# Minibinder design against a Mesorhizobium RidA family protein

The starting design was a 73-residue minibinder that laid a β-sheet and adjoining loops across a helix and nearby strands of its target, a RidA family protein from Mesorhizobium.

Target sequence: MAKIERFEKNERLSRIVVHNGTVYLSGLTADDKNTDTADQTQQILEKADALLRSVGADRSKLLLAQIWLRDVEDFDAMNKAWVKWLDGAEPPARATVGATFALPEIRVEIQFTAAI

Starting binder: RSAVRAEYRAEVGGKSARVLFVDMRDRVFVSAFLDGQFVGLFTIPIKKNAELSEEEEEAAREEALEYLREEAQ

Co-folded model of the target and the binder:
Amino acid sequence: MAKIERFEKNERLSRIVVHNGTVYLSGLTADDKNTDTADQTQQILEKADALLRSVGADRSKLLLAQIWLRDVEDFDAMNKAWVKWLDGAEPPARATVGATFALPEIRVEIQFTAAI
Amino acid sequence: RSAVRAEYRAEVGGKSARVLFVDMRDRVFVSAFLDGQFVGLFTIPIKKNAELSEEEEEAAREEALEYLREEAQ
């Protein structure tokens, strides 16, 4: 039975879970939320790079990304940042939907799963 | 252009050891690898816009290497 490893835990969640050669990240939001969807997306993608690298992964090893948008009309703005960030890497399975967030300033949240 | 601020390599118990320091806004992740496989990480809190001192980085590196020596046994 493969060991489940959890990092960056609090009483409600682990920010990083590793099991059976796969890393699961908790949903990521921008640290500076006084910005538009494109900028919040870029902040999330930079944070994802750092987290993936810390466990031996990178954007080329993404398996799944789930994207939530406060405003679905920002789909093209989010996608522009996303495609630029992938920079030709193979894309993961992906879904994008509209959502109401617990914090009003959140405009985008992304949850990543990757191979390690 | 990466968040990796430092990387150290060593041999531990006949295996290849690697320690990465990865910047997150309010903390530094210290990640440990043995023979290319991720084995664990711990974090060091920092104030925003602060850097680890050379002494702090050296201490964290040695802590990570000690962990890797135990894992290599």
């Amino acid at each position: 039975m493969a060991k489940i490893e959890r990092f960056e835990k609090n009483e409600r969640l682990s920010r990083i879970v590793v099991h059976n050669g796969t890393v699961y990240l908790s949903g990521l939001t921008a640290d500076d939320k006084n910005t538009d969807t494109a900028d919040q997306t870029q902040q999330i993608l930079e944070k994802a790079d750092a987290l993936l690298r810390s466990v031996g992964a990178d954007r080329s090893k993404l398996l799944l990304a789930q994207i939530w948008l406060r405003d679905v009309e920002d789909f093209d703005a989010m996608n522009k940042a996303w495609v630029k960030w992938l920079d030709g890497a193979e894309p993961p399975a992906r879904a994008t939907v509209g959502a109401t967030f617990a914090l009003p300033e959140i405009r985008v949240e992304i949850q990543f799963t990757a191979a390690i | 252009r990466s968040a990796v601020r430092a990387e150290y390599r060593a041999e531990v118990g006949g295996k290849s050891a690697r320690v990465l320091f990865v910047d997150m806004r309010d903390r530094v992740f210290v990640s440990a690898f043995l023979d290319g496989q991720f084995v664990g990480l711990f974090t060091i809190p920092i104030k925003k816009n602060a850097e680890l001192s050379e002494e702090e980085e050296e201490a964290a590196r040695e802590e990570a290497l000690e962990y890797l020596r135990e894992e290599a046994q």

Binder Val22, Met24, Phe29, Ser31 and Phe33 covered the target helix around Ala50, Leu51, Ser54 and Val55. Binder Phe38 and Leu41 rested on target Phe7, while binder Arg27 and Thr43 made polar contacts with target Glu8. All structures and binding outcomes here were computed, not measured experimentally.

Each round made swaps in the best design so far. Residues belong to the binder unless identified as the target's.

## Round 1

Ala10Glu/Phe38Leu changed a position off the interface and a ring lying against target Phe7 and Val55. The modelled interface deteriorated. Leu38 kept both partners but may have covered them less fully, and Met24 lost target Leu51. Glu10 made no lasting contact, though it could have contributed.

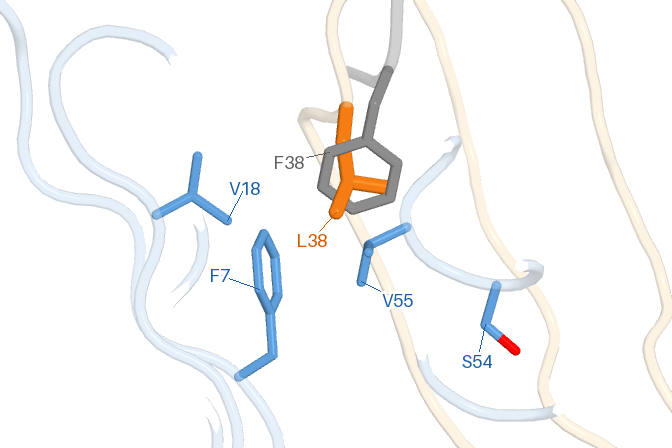
Phe38Leu near target Phe7 and Val55, with the old side chain gray, the new one orange and target residues blue. Only one of the repeated predictions is pictured each time, with dashes for its possible hydrogen bonds; a bond that most other predictions lack is treated as absent in the text.

## Round 2

Before Ser2Glu/Met24Phe/Ser31Leu, Ser2 grazed target Arg53, Met24 covered target Ala50 and Leu51, and Ser31 hydrogen-bonded to the backbone of target Ser54. The variant came out far behind in the prediction and could not be placed reliably. Leucine's side chain cannot make that bond, and the added bulk may have crowded the helix.

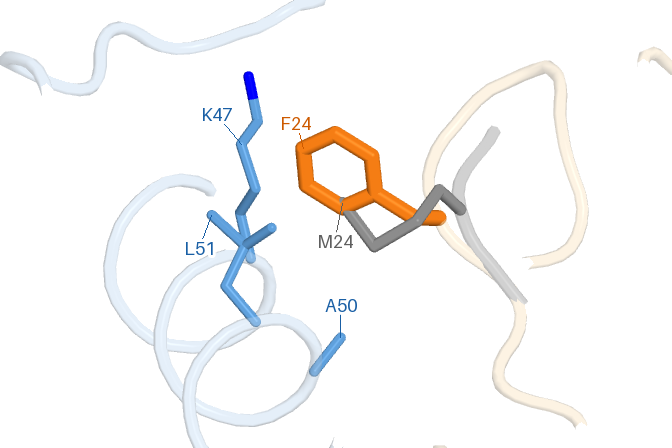
Met24Phe overlaid on the earlier pose, beside target Lys47, Ala50 and Leu51.

## Round 3

Ser2Glu/Arg27Tyr replaced the serine near target Arg53 and the arginine salt-bridged to target Glu8. The pair underperformed in silico. Glu2 found no steady partner, and Tyr27 only brushed target Glu8 and Arg15. Either swap could have been responsible.

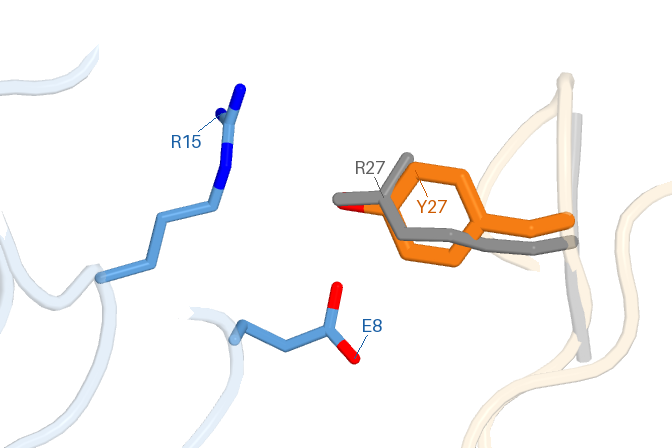
Arg27Tyr beside target Glu8 and Arg15.

## Round 4

Leu20Asp/Phe33Glu/Leu41Met altered a leucine skirting target Arg53, a ring on target Val55 and Gly56, and a leucine on target Phe7. The predicted effect was strongly negative, with no dependable binding mode. Putting a carboxylate against a nonpolar patch was one plausible cause.

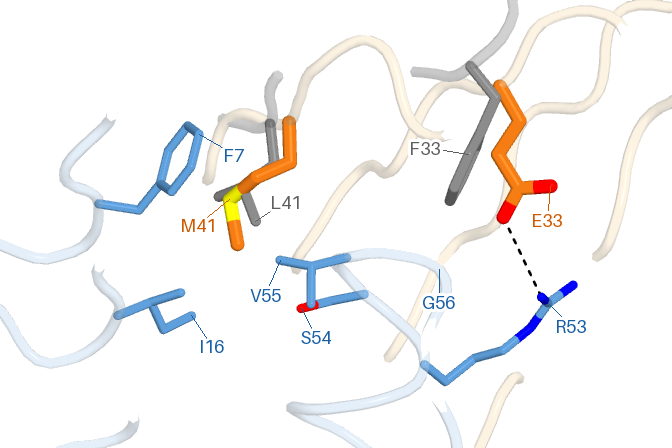
Leu41Met and Phe33Glu with target Phe7, Val55 and Gly56.

## Round 5

Arg27Ser/Phe29Arg/Phe33Asp changed the arginine paired with target Glu8 and two rings, one reaching target Ile16 and Leu51, the other target Val55. The modelled interface deteriorated sharply, leaving the binder's placement uncertain. Burying charges where the rings had been probably cost too much in lost hydration.

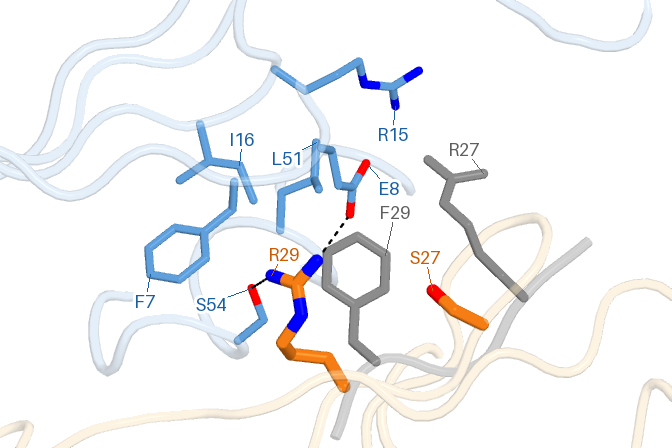
Phe29Arg and Arg27Ser among target Glu8, Arg15, Ile16 and Leu51.

## Round 6

Arg27Asp/Gly40Asn reversed the charge facing target Glu8 and added a side chain where glycine skimmed target Phe7. The prediction was essentially unchanged, and the starting design stayed. Asp27 sat near the like-charged target Glu8, suggesting that the salt bridge was dispensable, although new contacts, including Phe38 with target Val18, may have compensated.

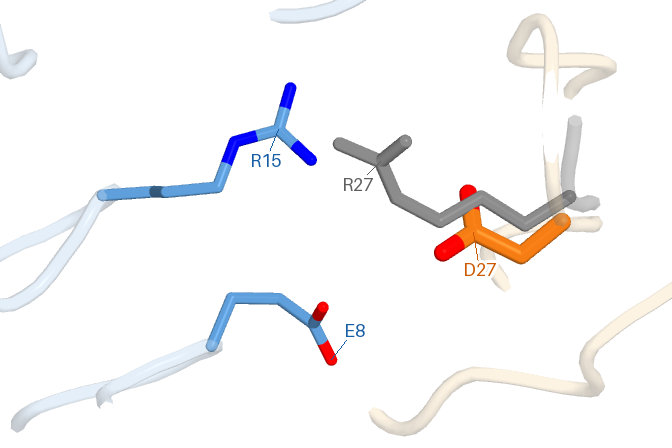
Arg27Asp near target Glu8 and Arg15.

## Round 7

In Ser2Asp/Ala32Met, the serine had lightly touched target Arg53 and the alanine had no regular partner. The variant outperformed the start in silico and became the best design so far. Asp2 formed a salt bridge with target Arg53, while Met32 stayed off the interface. The charge pair was the likelier explanation, but neither swap was tested alone.

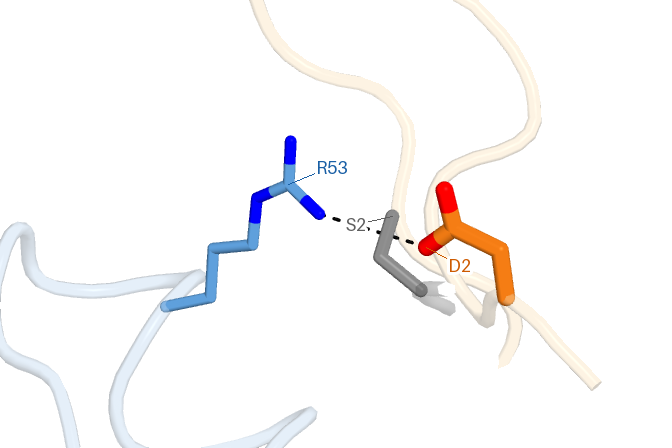
Ser2Asp beside target Arg53.

## Round 8

Val4Tyr/Val22Tyr/Phe29Asn replaced a valine on target Arg53, another on target Ala50 and Ser54, and the ring on target Glu8 and Leu51. This design underperformed badly in silico. Tyr22 hydrogen-bonded to the backbone of target Arg53 and Asn29 to target Glu8, but Tyr4 had no steady contact and Asp2 lost its bridge. The new bonds apparently could not repay those losses and the reduced nonpolar packing.

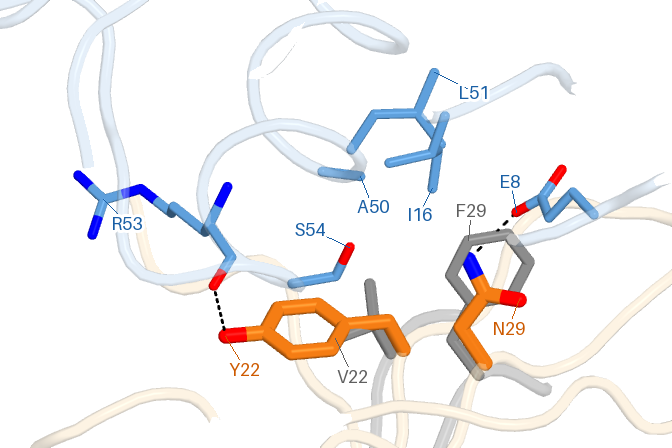
Phe29Asn and Val22Tyr with target Glu8, Leu51, Arg53 and Ser54.

## Round 9

Ala3Pro/Gly40Ser/Thr43Ser changed an alanine against target Ala50 and two residues then at the fringes of target Phe7 and Glu8. The modelled interface improved, and all three swaps were kept. Pro3 stayed on target Ala50, and Ser43 hydrogen-bonded to target Glu8. That bond or a stiffer loop may have helped.

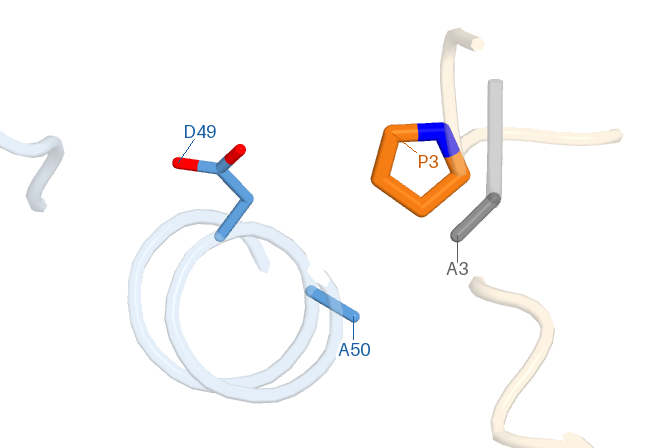
Ala3Pro next to target Asp49 and Ala50.

## Round 10

Arg27Lys/Phe38Ala/Leu41Tyr involved the partner of target Glu8, the ring spanning target Phe7, Val18 and Val55, and the leucine on target Phe7. The predicted effect was large and negative. Lys27 kept the salt bridge and Tyr41 bonded to the backbone of target Glu8, but Ala38 missed target Val18, and Phe29 lost target Ile16 and Leu51. Thinner hydrophobic packing was the likely cost.

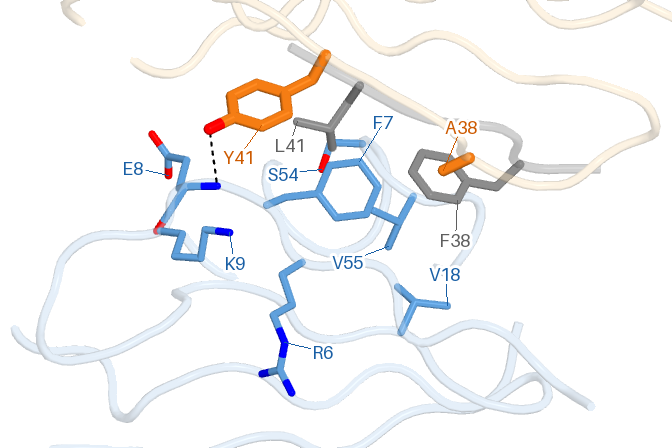
Phe38Ala and Leu41Tyr around target Phe7, Glu8, Val18 and Val55.

## Round 11

Met24Ile/Phe38Ser/Ser43Asp exchanged the methionine on target Ala50 and Leu51, the same ring as in round 10, and the serine bonded to target Glu8. The design fell far behind in the prediction, and no trustworthy arrangement emerged. Losing the ring and placing an acid near target Glu8 could both have hurt.

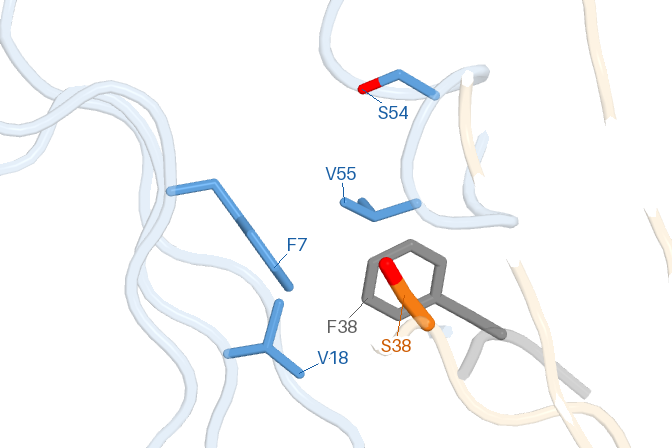
Phe38Ser with target Phe7, Val18 and Val55.

## Round 12

Arg5Ile/Phe29Leu/Ser53Pro changed two residues outside the interface and the ring touching target Glu8, Ile16 and Leu51. The trio came out ahead in the prediction and was carried forward. Leu29 lay against target Glu8 and Ser54, and Arg25 gained a salt bridge to target Glu46. A smaller nonpolar residue may have let the sheet settle, though the other swaps could have acted through the fold.

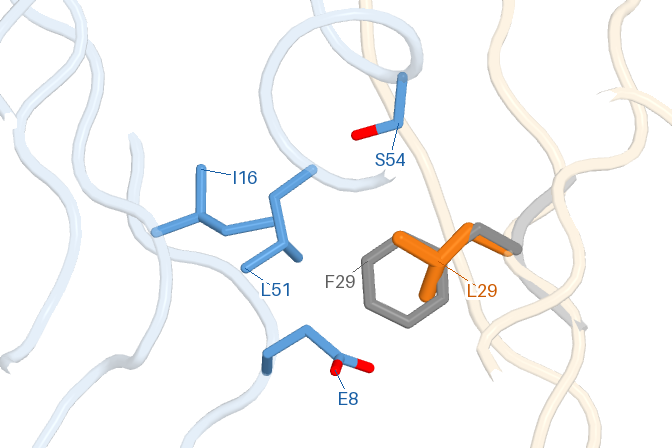
Phe29Leu among target Glu8, Ile16, Leu51 and Ser54.

## Round 13

Met24Trp/Arg25Gly/Ser31Gln altered three contacts with the helix: packing against target Ala50 and Leu51, the bridge to target Glu46, and the bond to target Ser54. The variant underperformed severely in silico, with no convincing docking position. As in round 2, larger residues at binder positions 24 and 31 may not have fitted.

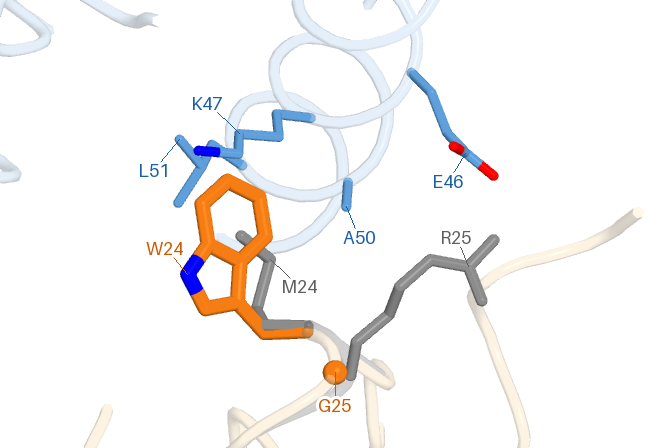
Met24Trp and Arg25Gly superimposed on the earlier pose, near target Glu46, Ala50 and Leu51.

## Round 14

Pro3Trp/Arg27Gln replaced the proline on target Ala50 and the arginine paired with target Glu8. The modelled interface deteriorated greatly. Trp3 spread over target Glu46, Lys47 and Ala50, and Gln27 hydrogen-bonded to target Glu8. However, Asp2 and Arg25 lost their salt bridges, perhaps because the bulky indole displaced their loops.

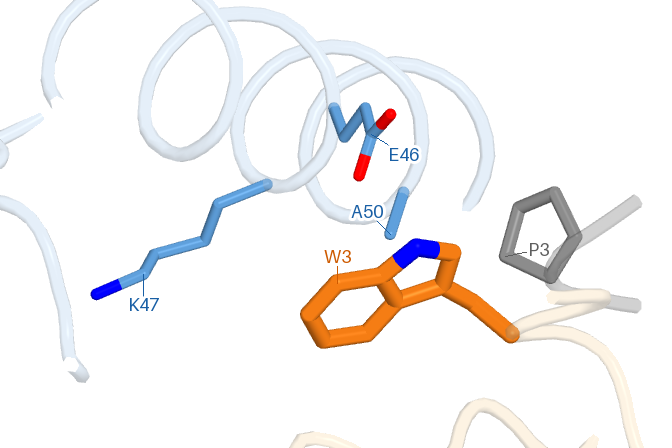
Pro3Trp beside target Glu46, Lys47 and Ala50.

## Round 15

Before Leu29Phe/Val39Ile/Leu41Val, Leu29 met target Glu8 and Ser54, Val39 grazed target Glu5, and Leu41 rested on target Phe7. The predicted effect was negative. Phe29 regained target Leu51, Ile39 remained peripheral and Val41 still touched target Phe7, so the contacts offered no clear explanation.

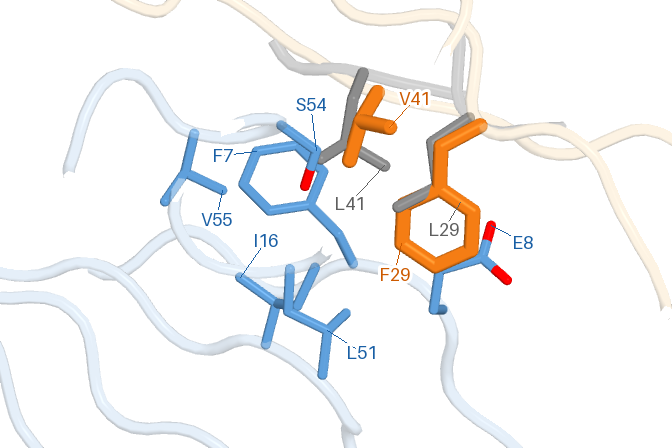
Leu29Phe and Leu41Val with target Phe7, Glu8, Leu51 and Ser54.

## Round 16

Val22Trp/Phe33Ile/Phe38Tyr changed the valine on target Ala50 and Ser54 and both rings flanking target Val55. In the prediction, it finished far behind. Trp22 shifted to target Arg53 and Ser54, Ile33 made no lasting contact, and Tyr38 left target Phe7. Shape seemed to matter here as well as hydrophobicity.

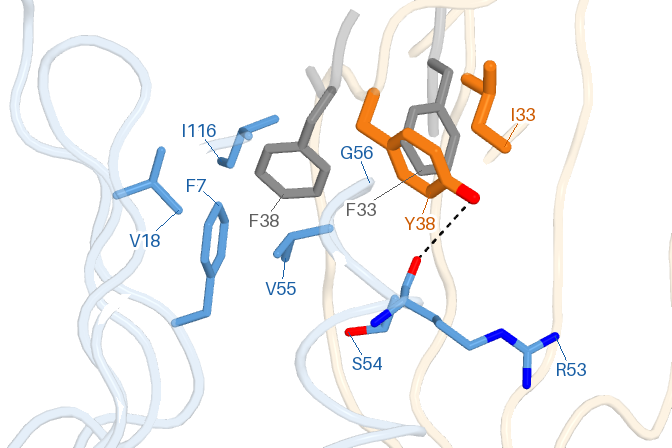
Phe38Tyr and Phe33Ile around target Phe7, Ser54, Val55 and Gly56.

## Round 17

Asp2Tyr/Leu41Tyr replaced the aspartate bridged to target Arg53 and the leucine on target Phe7. The variant drew roughly level in silico and was not adopted. Tyr2 lay along the helix and hydrogen-bonded to target Asp31, while Tyr41 added target Glu8, Ile16 and Val55. Losing the Asp2 and Arg25 bridges may have offset these gains.

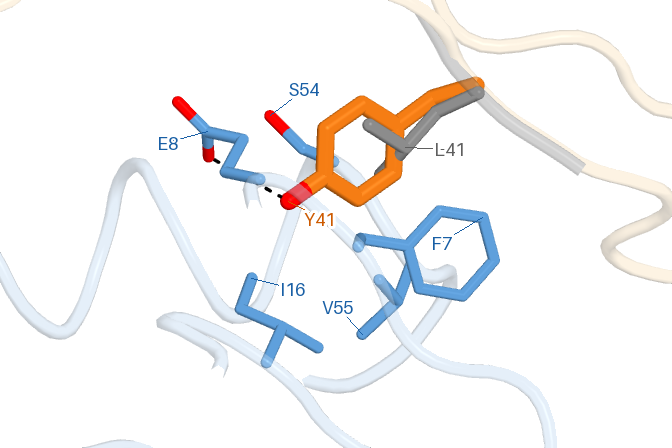
Leu41Tyr among target Phe7, Glu8, Ile16 and Val55.

## The final design and what the target wants

The best design came from round 12 and far outperformed the start in silico, with a confidently modelled interface. It carried Ser2Asp/Ala3Pro/Arg5Ile/Phe29Leu/Ala32Met/Gly40Ser/Thr43Ser/Ser53Pro.

Final binder: RDPVIAEYRAEVGGKSARVLFVDMRDRVLVSMFLDGQFVSLFSIPIKKNAELPEEEEEAAREEALEYLREEAQ

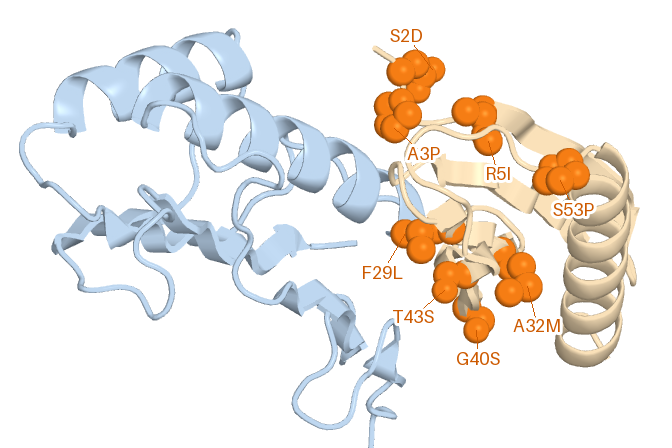
The final complex, with the target pale blue, the binder pale orange and side chains differing from the start as orange spheres.

Because swaps always came in groups, preferences at single positions remain inferences. The predictions favored a closely fitted, mostly nonpolar center: Val22 and Met24 over target Ala50, Leu29 beside target Ser54, Phe33 and Phe38 around target Val55, and Leu41 on target Phe7, where tyrosine was tolerated in one combination. Within it, the small Ser31 bonded to the backbone of target Ser54.

At the rim, they favored designs with Asp2 facing target Arg53, a compact Pro3 on target Ala50, Arg25 near target Glu46 and Ser43 bonded to target Glu8, although individual salt bridges appeared replaceable. They disfavored designs with polar or charged residues at binder positions 29 and 33, smaller residues at 38, or bulky additions at 3, 22, 24 and 31, even when new contacts formed.